Student: The target is a reverse transcriptase-like protein from Aerococcaceae, possibly just one domain: MLKIYIDAAFQSKTRTAGLAIIINDDGQQTPYKIRIEDVYDNHQAEFFALDQVLKLLEVNEQLDETLFIHSDSKIVVQSVQKSYVKEEHYREILKRILMRLEKAPLAFIKWIPEKENRGADQLAKQALHQQGKLMSWIE

The starting binder is a nanobody: QVQLVESGGGLVRTGGSLRLSCAASGSNVFILRAKWYRQAPGLQREWIATIGLGGRLKYASSVEGRFTGSRENEETVYLYLNNLEPEDTAVYYCEVYLFSTDADYWGQGTQVTVSS

Modelled complex:
Amino acid sequence: MLKIYIDAAFQSKTRTAGLAIIINDDGQQTPYKIRIEDVYDNHQAEFFALDQVLKLLEVNEQLDETLFIHSDSKIVVQSVQKSYVKEEHYREILKRILMRLEKAPLAFIKWIPEKENRGADQLAKQALHQQGKLMSWIE
Amino acid sequence: QVQLVESGGGLVRTGGSLRLSCAASGSNVFILRAKWYRQAPGLQREWIATIGLGGRLKYASSVEGRFTGSRENEETVYLYLNNLEPEDTAVYYCEVYLFSTDADYWGQGTQVTVSS
Repeated sequence: MLKIYIDAAFQSKTRTAGLAIIINDDGQQTPYKIRIEDVYDNHQAEFFALDQVLKLLEVNEQLDETLFIHSDSKIVVQSVQKSYVKEEHYREILKRILMRLEKAPLAFIKWIPEKENRGADQLAKQALHQQGKLMSWIE
Repeated sequence: QVQLVESGGGLVRTGGSLRLSCAASGSNVFILRAKWYRQAPGLQREWIATIGLGGRLKYASSVEGRFTGSRENEETVYLYLNNLEPEDTAVYYCEVYLFSTDADYWGQGTQVTVSS
């Protein structure tokens, strides 16, 4: 069983985001930080955080585990639960998310208040400001 | 360029121990998942261990309880071989998936020889 916390921090001036992923696996907590560019808004950044944790789980053949995913983004949680989002800028990333969730029959997404997500919030800000070890793509 | 180096093999007596190492080098490497395989002469390559997110471990039944994987950091993983038997004689390979390149890499292998 995996307890997962995600968050994102967005900077509008640079259109950049820091993504945070915290995975609790049988009492062992592991943080991941990702910095991304060319982000449309703070909501898209939150969708990217969900997209990336599902990618990490897919690569590690863990999508078939019991997944409890926590987000403080109402739009992300509601869009996944409805399998739909009206905003065009989120449609492609939601489609990617939903395709991976088809491989995750025991995945549950839950909304939580921001004050219950402080660990992920701090990591997202660290990622945005390039603090500590980050995951990144080699071009 | 990414380089993957395996080391730690050698000749050891039955009941002995070895530590195999698999290290990725290059710009911005981050091992997302590592797998250990072995291949004895005339046999097919056999999966023996996986080291995943947070150092999560899975083992083939043939080595469970005797072999232990570990993650040292984002660039290096180990496989500890304990209570070795002559049947463990093989070339040992690591395969790593790197986050930054979104790709798998194989090492050249390290020979383990267990004598009676």

With residues numbered sequentially along each chain, where does it sit?

Tutor: Against a target helix running through Lys55, Leu56, Val59 and Asn60, the neighbouring strands bearing Asp25, Tyr32 and Met135, and nearby loops. All three binder CDR loops take part. Every structure and outcome here is a computed prediction, untested by experiment. Each variant is compared with the parent, the best design so far.

Student: Would Asn28Ser with Arg33Trp, both in CDR1, disrupt binding?

Tutor: Yes, severe disruption is predicted, with no reliable placement on the target. In the parent, Asn28 has no lasting contact and Arg33 only grazes target Val59 and Asn60. Those contacts don't explain the loss, and neither swap can be singled out.

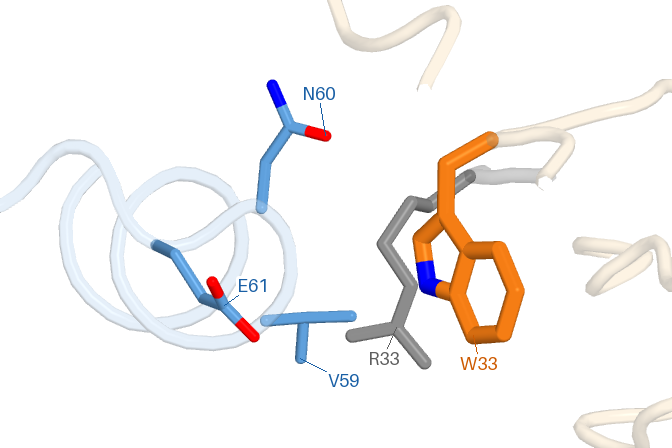
Arg33Trp near target Val59, Asn60 and Glu61, with the old side chain gray, the new one orange and target residues blue. Each close-up shows one of several predicted models, with close polar atoms joined by dashes; a bond that most other predictions lack is treated as absent in the text.

Student: Is Phe99Leu with Ser100Ala, in CDR3, worth it?

Tutor: Probably not; binding is predicted to fall sharply, leaving no trustworthy pose. Phe99 rests against target Ile34 and Met135, while Ser100 has no regular partner. Leucine may cover that hydrophobic patch less well than a ring, though the swaps aren't separated.

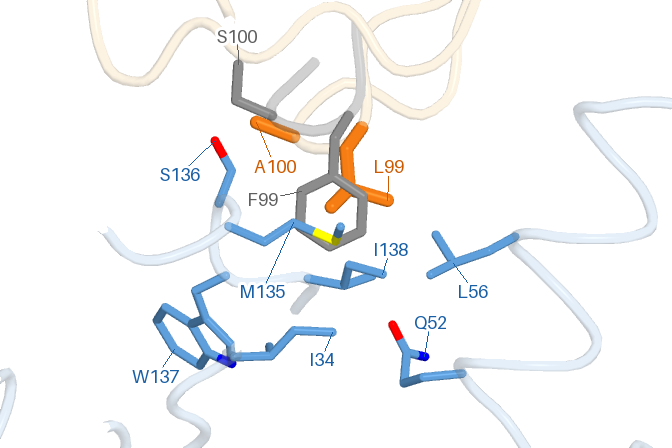
Phe99Leu and Ser100Ala near target Ile34, Leu56 and Met135.

Student: Is Arg33Tyr expected to keep, gain or lose binding?

Tutor: Likely to lose it heavily, with no dependable pose. So position 33 matters despite its light contact. Both aromatic replacements remove a flexible, positively charged side chain, which may be what this spot needs.

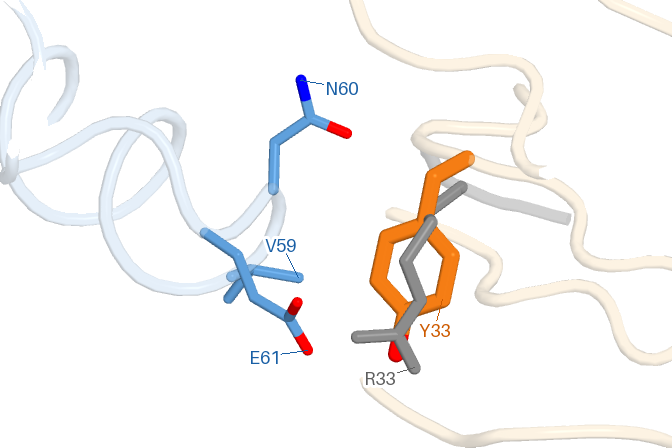
Arg33Tyr beside target Val59, Asn60 and Glu61.

Student: Does Arg56His, in CDR2, leave affinity intact?

Tutor: No, predicted affinity drops. Arg56 forms salt bridges with target Asp25 and Glu65. Histidine still touches and hydrogen-bonds to both, but it is shorter and mostly neutral, so this acidic pair probably prefers a full positive charge.

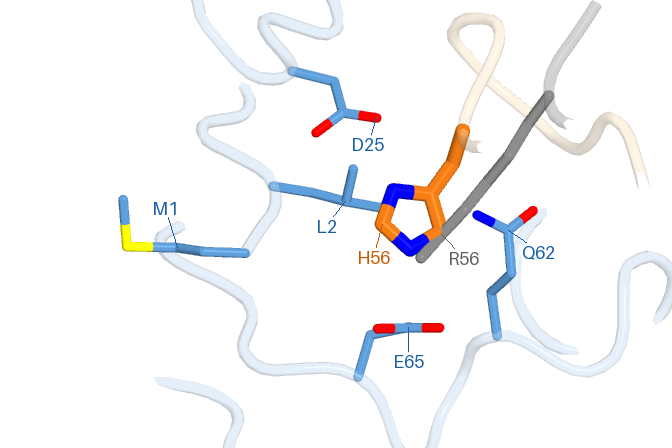
Arg56His with target Asp25 and Glu65.

Student: Is Tyr97Trp, in CDR3, an upgrade or a downgrade?

Tutor: Neither; a predicted sideways move, so Tyr97 stays. Either ring lies against target Val59, and the larger one brings no evident benefit, even with binder Glu74 now touching target Trp137.

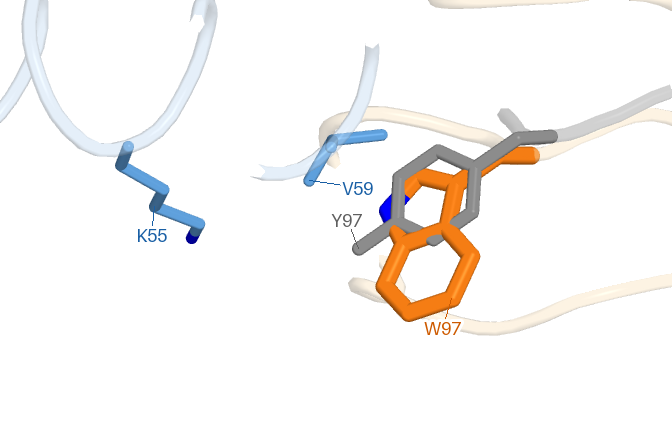
Tyr97Trp beside target Lys55 and Val59.

Student: Would Asn28Ile with Gly54Asn disrupt binding?

Tutor: Yes, weaker binding is predicted. Ile28 reaches target Gly132. In CDR2, Gly54's backbone hydrogen bonds to target Gln28 and Tyr32 give way to an Asn54 bond with target Thr30, and binder Arg56 loses its bridge to Asp25. A side chain at 54 may nudge the loop aside, although Ile28 could contribute.

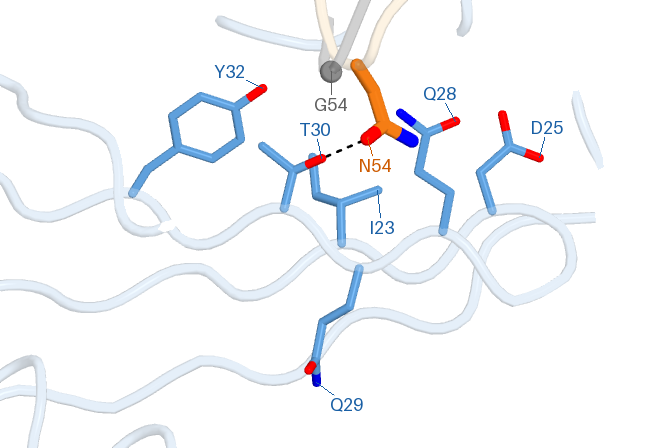
Gly54Asn near target Asp25, Gln28, Thr30 and Tyr32.

Student: What about Leu53Asn with Arg56His, both in CDR2? Worth it?

Tutor: Probably not; predicted binding falls steeply, and no convincing pose emerges. Leu53 nestles against target Tyr32, Leu56 and Asn60, with a backbone hydrogen bond to Asn60. His56 alone costs less, suggesting that polar asparagine in this largely hydrophobic spot adds to the damage.

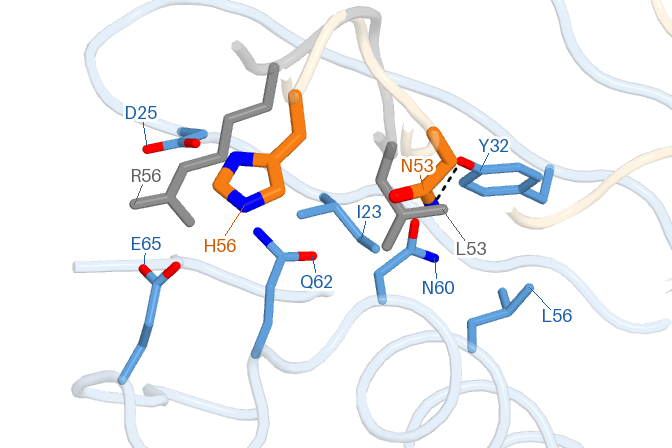
Leu53Asn and Arg56His near target Asp25, Tyr32, Leu56, Asn60 and Glu65.

Student: Should Phe30Met with Leu53Val keep, gain or lose binding?

Tutor: Likely to lose some. In CDR1, Phe30 touches target Tyr32 and Met135, whereas methionine retains only Met135. Val53 keeps leucine's partners, but binder Arg56 again loses its bridge to Asp25. Either swap could be responsible.

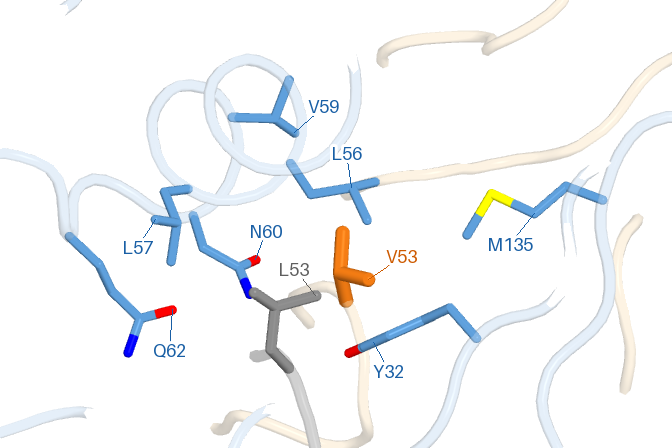
Leu53Val among target Tyr32, Leu56 and Asn60.

Student: Does Asn28Asp with Ser100Val leave affinity intact?

Tutor: Yes, predicted affinity is about the same, and the parent stands. Asp28 newly meets target Lys133 and Leu134, hydrogen-bonding to the Leu134 backbone, while Val100, like serine, finds no steady partner. Extra contacts don't guarantee a gain.

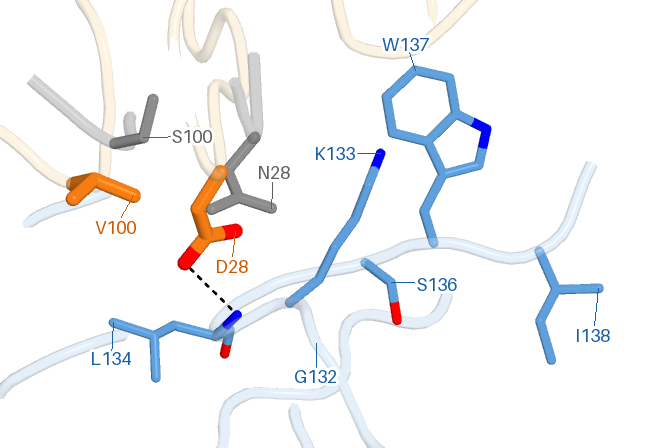
Asn28Asp and Ser100Val near target Lys133, Leu134 and Ser136.

Student: Is Asn28Arg with Lys35Asn an upgrade or a downgrade?

Tutor: A large predicted downgrade, without a credible pose. Binder Lys35 forms a salt bridge with target Glu61, which short, neutral asparagine cannot reproduce. Arg28 might also be unwelcome near target Lys133, so the cause remains uncertain.

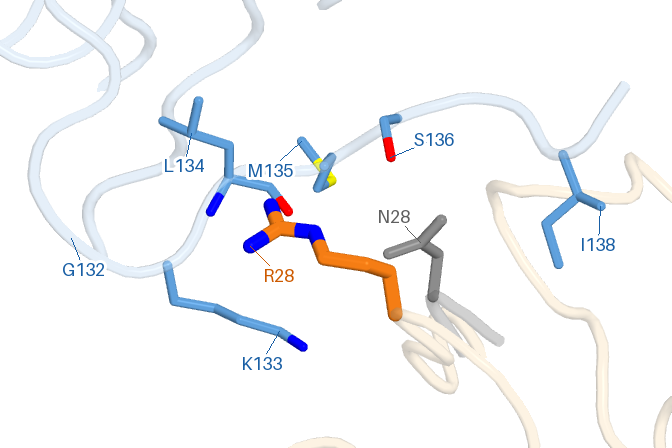
Asn28Arg near target Gly132, Lys133 and Leu134, with the variant laid onto the parent's pose.

Student: Would Asn28Ala with Ser100Asp disrupt binding?

Tutor: No, it is predicted to enhance binding, and this variant becomes the parent. Neither old residue has a steady contact; now Ala28 brushes target Gly132 and Asp100 brushes target Lys133. Binder Phe30 gains Leu134, while Phe99 trades Met135 for Lys133. Attraction between aspartate and lysine may help, but this pair alone can't assign the credit.

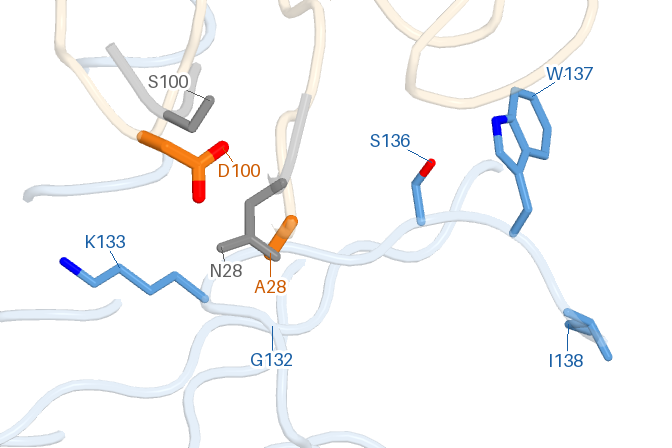
Asn28Ala and Ser100Asp near target Gly132 and Lys133.

Student: Is Gly55Asn, in CDR2, worth it?

Tutor: Probably, yes. A gain in binding is predicted, so Asn55 joins the parent. Glycine has no consistent contact, whereas asparagine leans on target Gln28, a fitting polar neighbour. Binder Gly54 gives up its hydrogen bond to Gln28, and Phe99 picks up target Leu56, so the benefit may partly reflect a small repositioning.

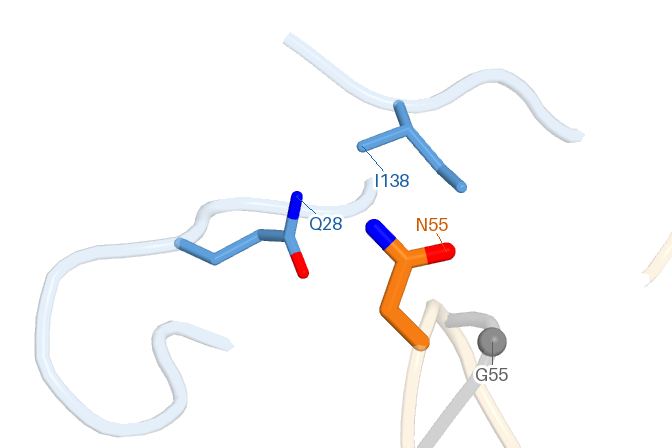
Gly55Asn with target Gln28 and Ile138.

Student: Is the reversion Asp100Ser expected to keep, gain or lose binding?

Tutor: Likely to lose binding, so Asp100 stays. The light touch on target Lys133 disappears. Binder Phe99 returns to Met135, and Phe30 loses target Leu134 and Ser136. This isolates the aspartate as useful, perhaps because its charge helps seat both rings.

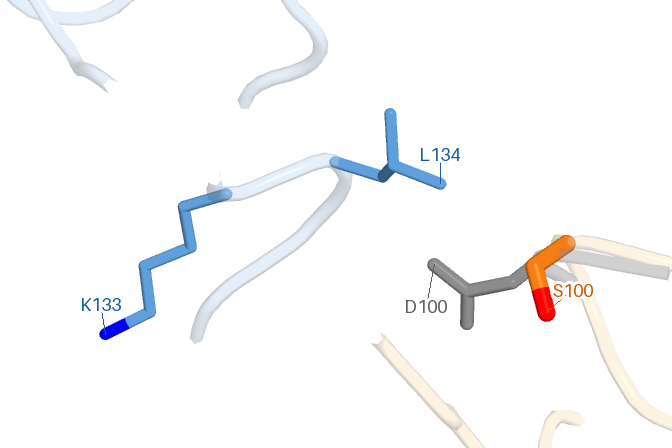
Asp100Ser near target Lys133 and Leu134.

Student: Does the reversion Ala28Asn leave affinity intact?

Tutor: Yes, predicted affinity holds, and the parent keeps Ala28. Alanine has no steady contact in this parent; asparagine touches target Gly132 without clear benefit. That points to Asp100 as the source of the earlier paired gain.

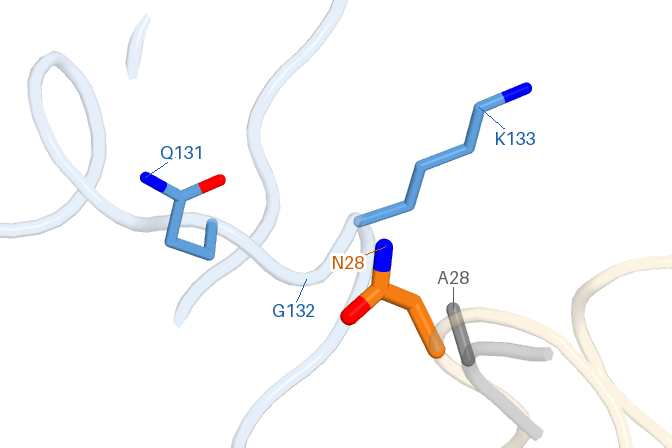
Ala28Asn beside target Gln131, Gly132 and Lys133.

Student: Is Arg33Ser with Gly54Ile an upgrade or a downgrade?

Tutor: A major predicted downgrade, with no secure placement. In this parent, Arg33 lies against target Asn60, and Gly54's backbone hydrogen-bonds to target Tyr32. Serine lacks arginine's reach and charge, and branched isoleucine may crowd the loop. Either could account for it.

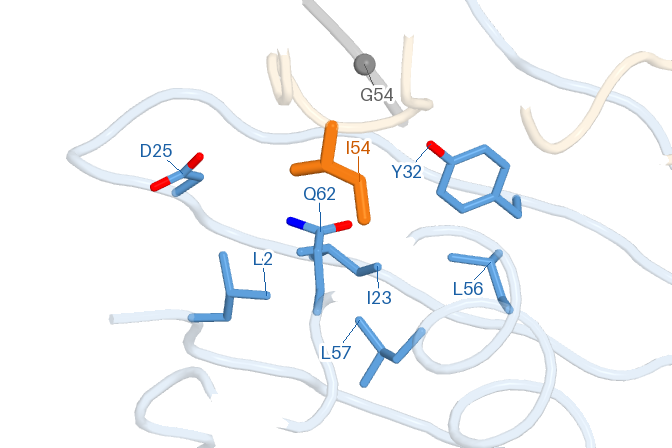
Gly54Ile near target Ile23, Asp25 and Tyr32.

Student: Would Leu53Tyr disrupt binding?

Tutor: Yes, predicted binding is badly disrupted. Tyrosine keeps leucine's partners, adds target Ile23, Thr30 and Gln62, and hydrogen-bonds to Gln62 and Asn60. However, binder Phe30 loses target Leu134 and Phe99 loses target Leu56. The larger ring may shift the binder from its preferred seat, though the contacts don't fully explain so large a drop.

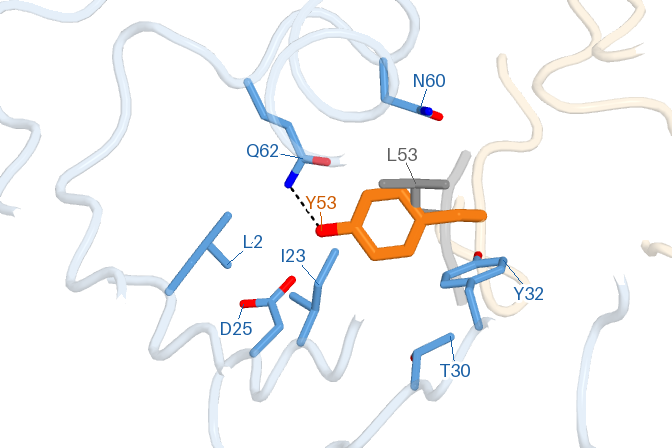
Leu53Tyr among target Ile23, Thr30, Tyr32, Asn60 and Gln62.

Student: Which design is best overall?

Tutor: The one carrying Asn28Ala, Gly55Asn and Ser100Asp, which has a confidently modelled interface and is predicted to bind far better than the start: QVQLVESGGGLVRTGGSLRLSCAASGSAVFILRAKWYRQAPGLQREWIATIGLGNRLKYASSVEGRFTGSRENEETVYLYLNNLEPEDTAVYYCEVYLFDTDADYWGQGTQVTVSS

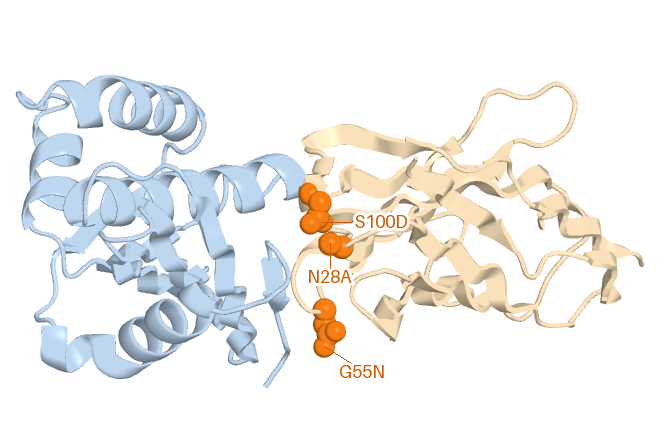
The whole final complex, with the target pale blue, the binder pale orange and side chains that differ from the start as orange spheres.

Student: So what does this target want from a binder?

Tutor: The predictions favor a hydrophobic centre. Binder Leu53 sits against target Tyr32 and Leu56, Phe30 against Leu134 and Met135, and Phe99 against Ile34 and Leu56. Binder Leu32, never varied, covers target Leu56 and Val59, and either tyrosine or tryptophan serves at 97.

Around that centre, they favor complementary charges: binder Arg56 for target Asp25 and Glu65, Lys35 for Glu61, Asp100 near Lys133, and the unvaried Asp102 for Lys55. They also favor Asn55 beside target Gln28, while binder position 28 accepts alanine or asparagine about equally.

They argue against replacing Arg33, neutralizing position 56, or putting tyrosine or probably a polar residue at 53. Keeping Phe30, Lys35, Gly54 and Phe99 looks prudent too, though those change only in paired swaps. Here, suitable size and charge appear to count for more than added contacts.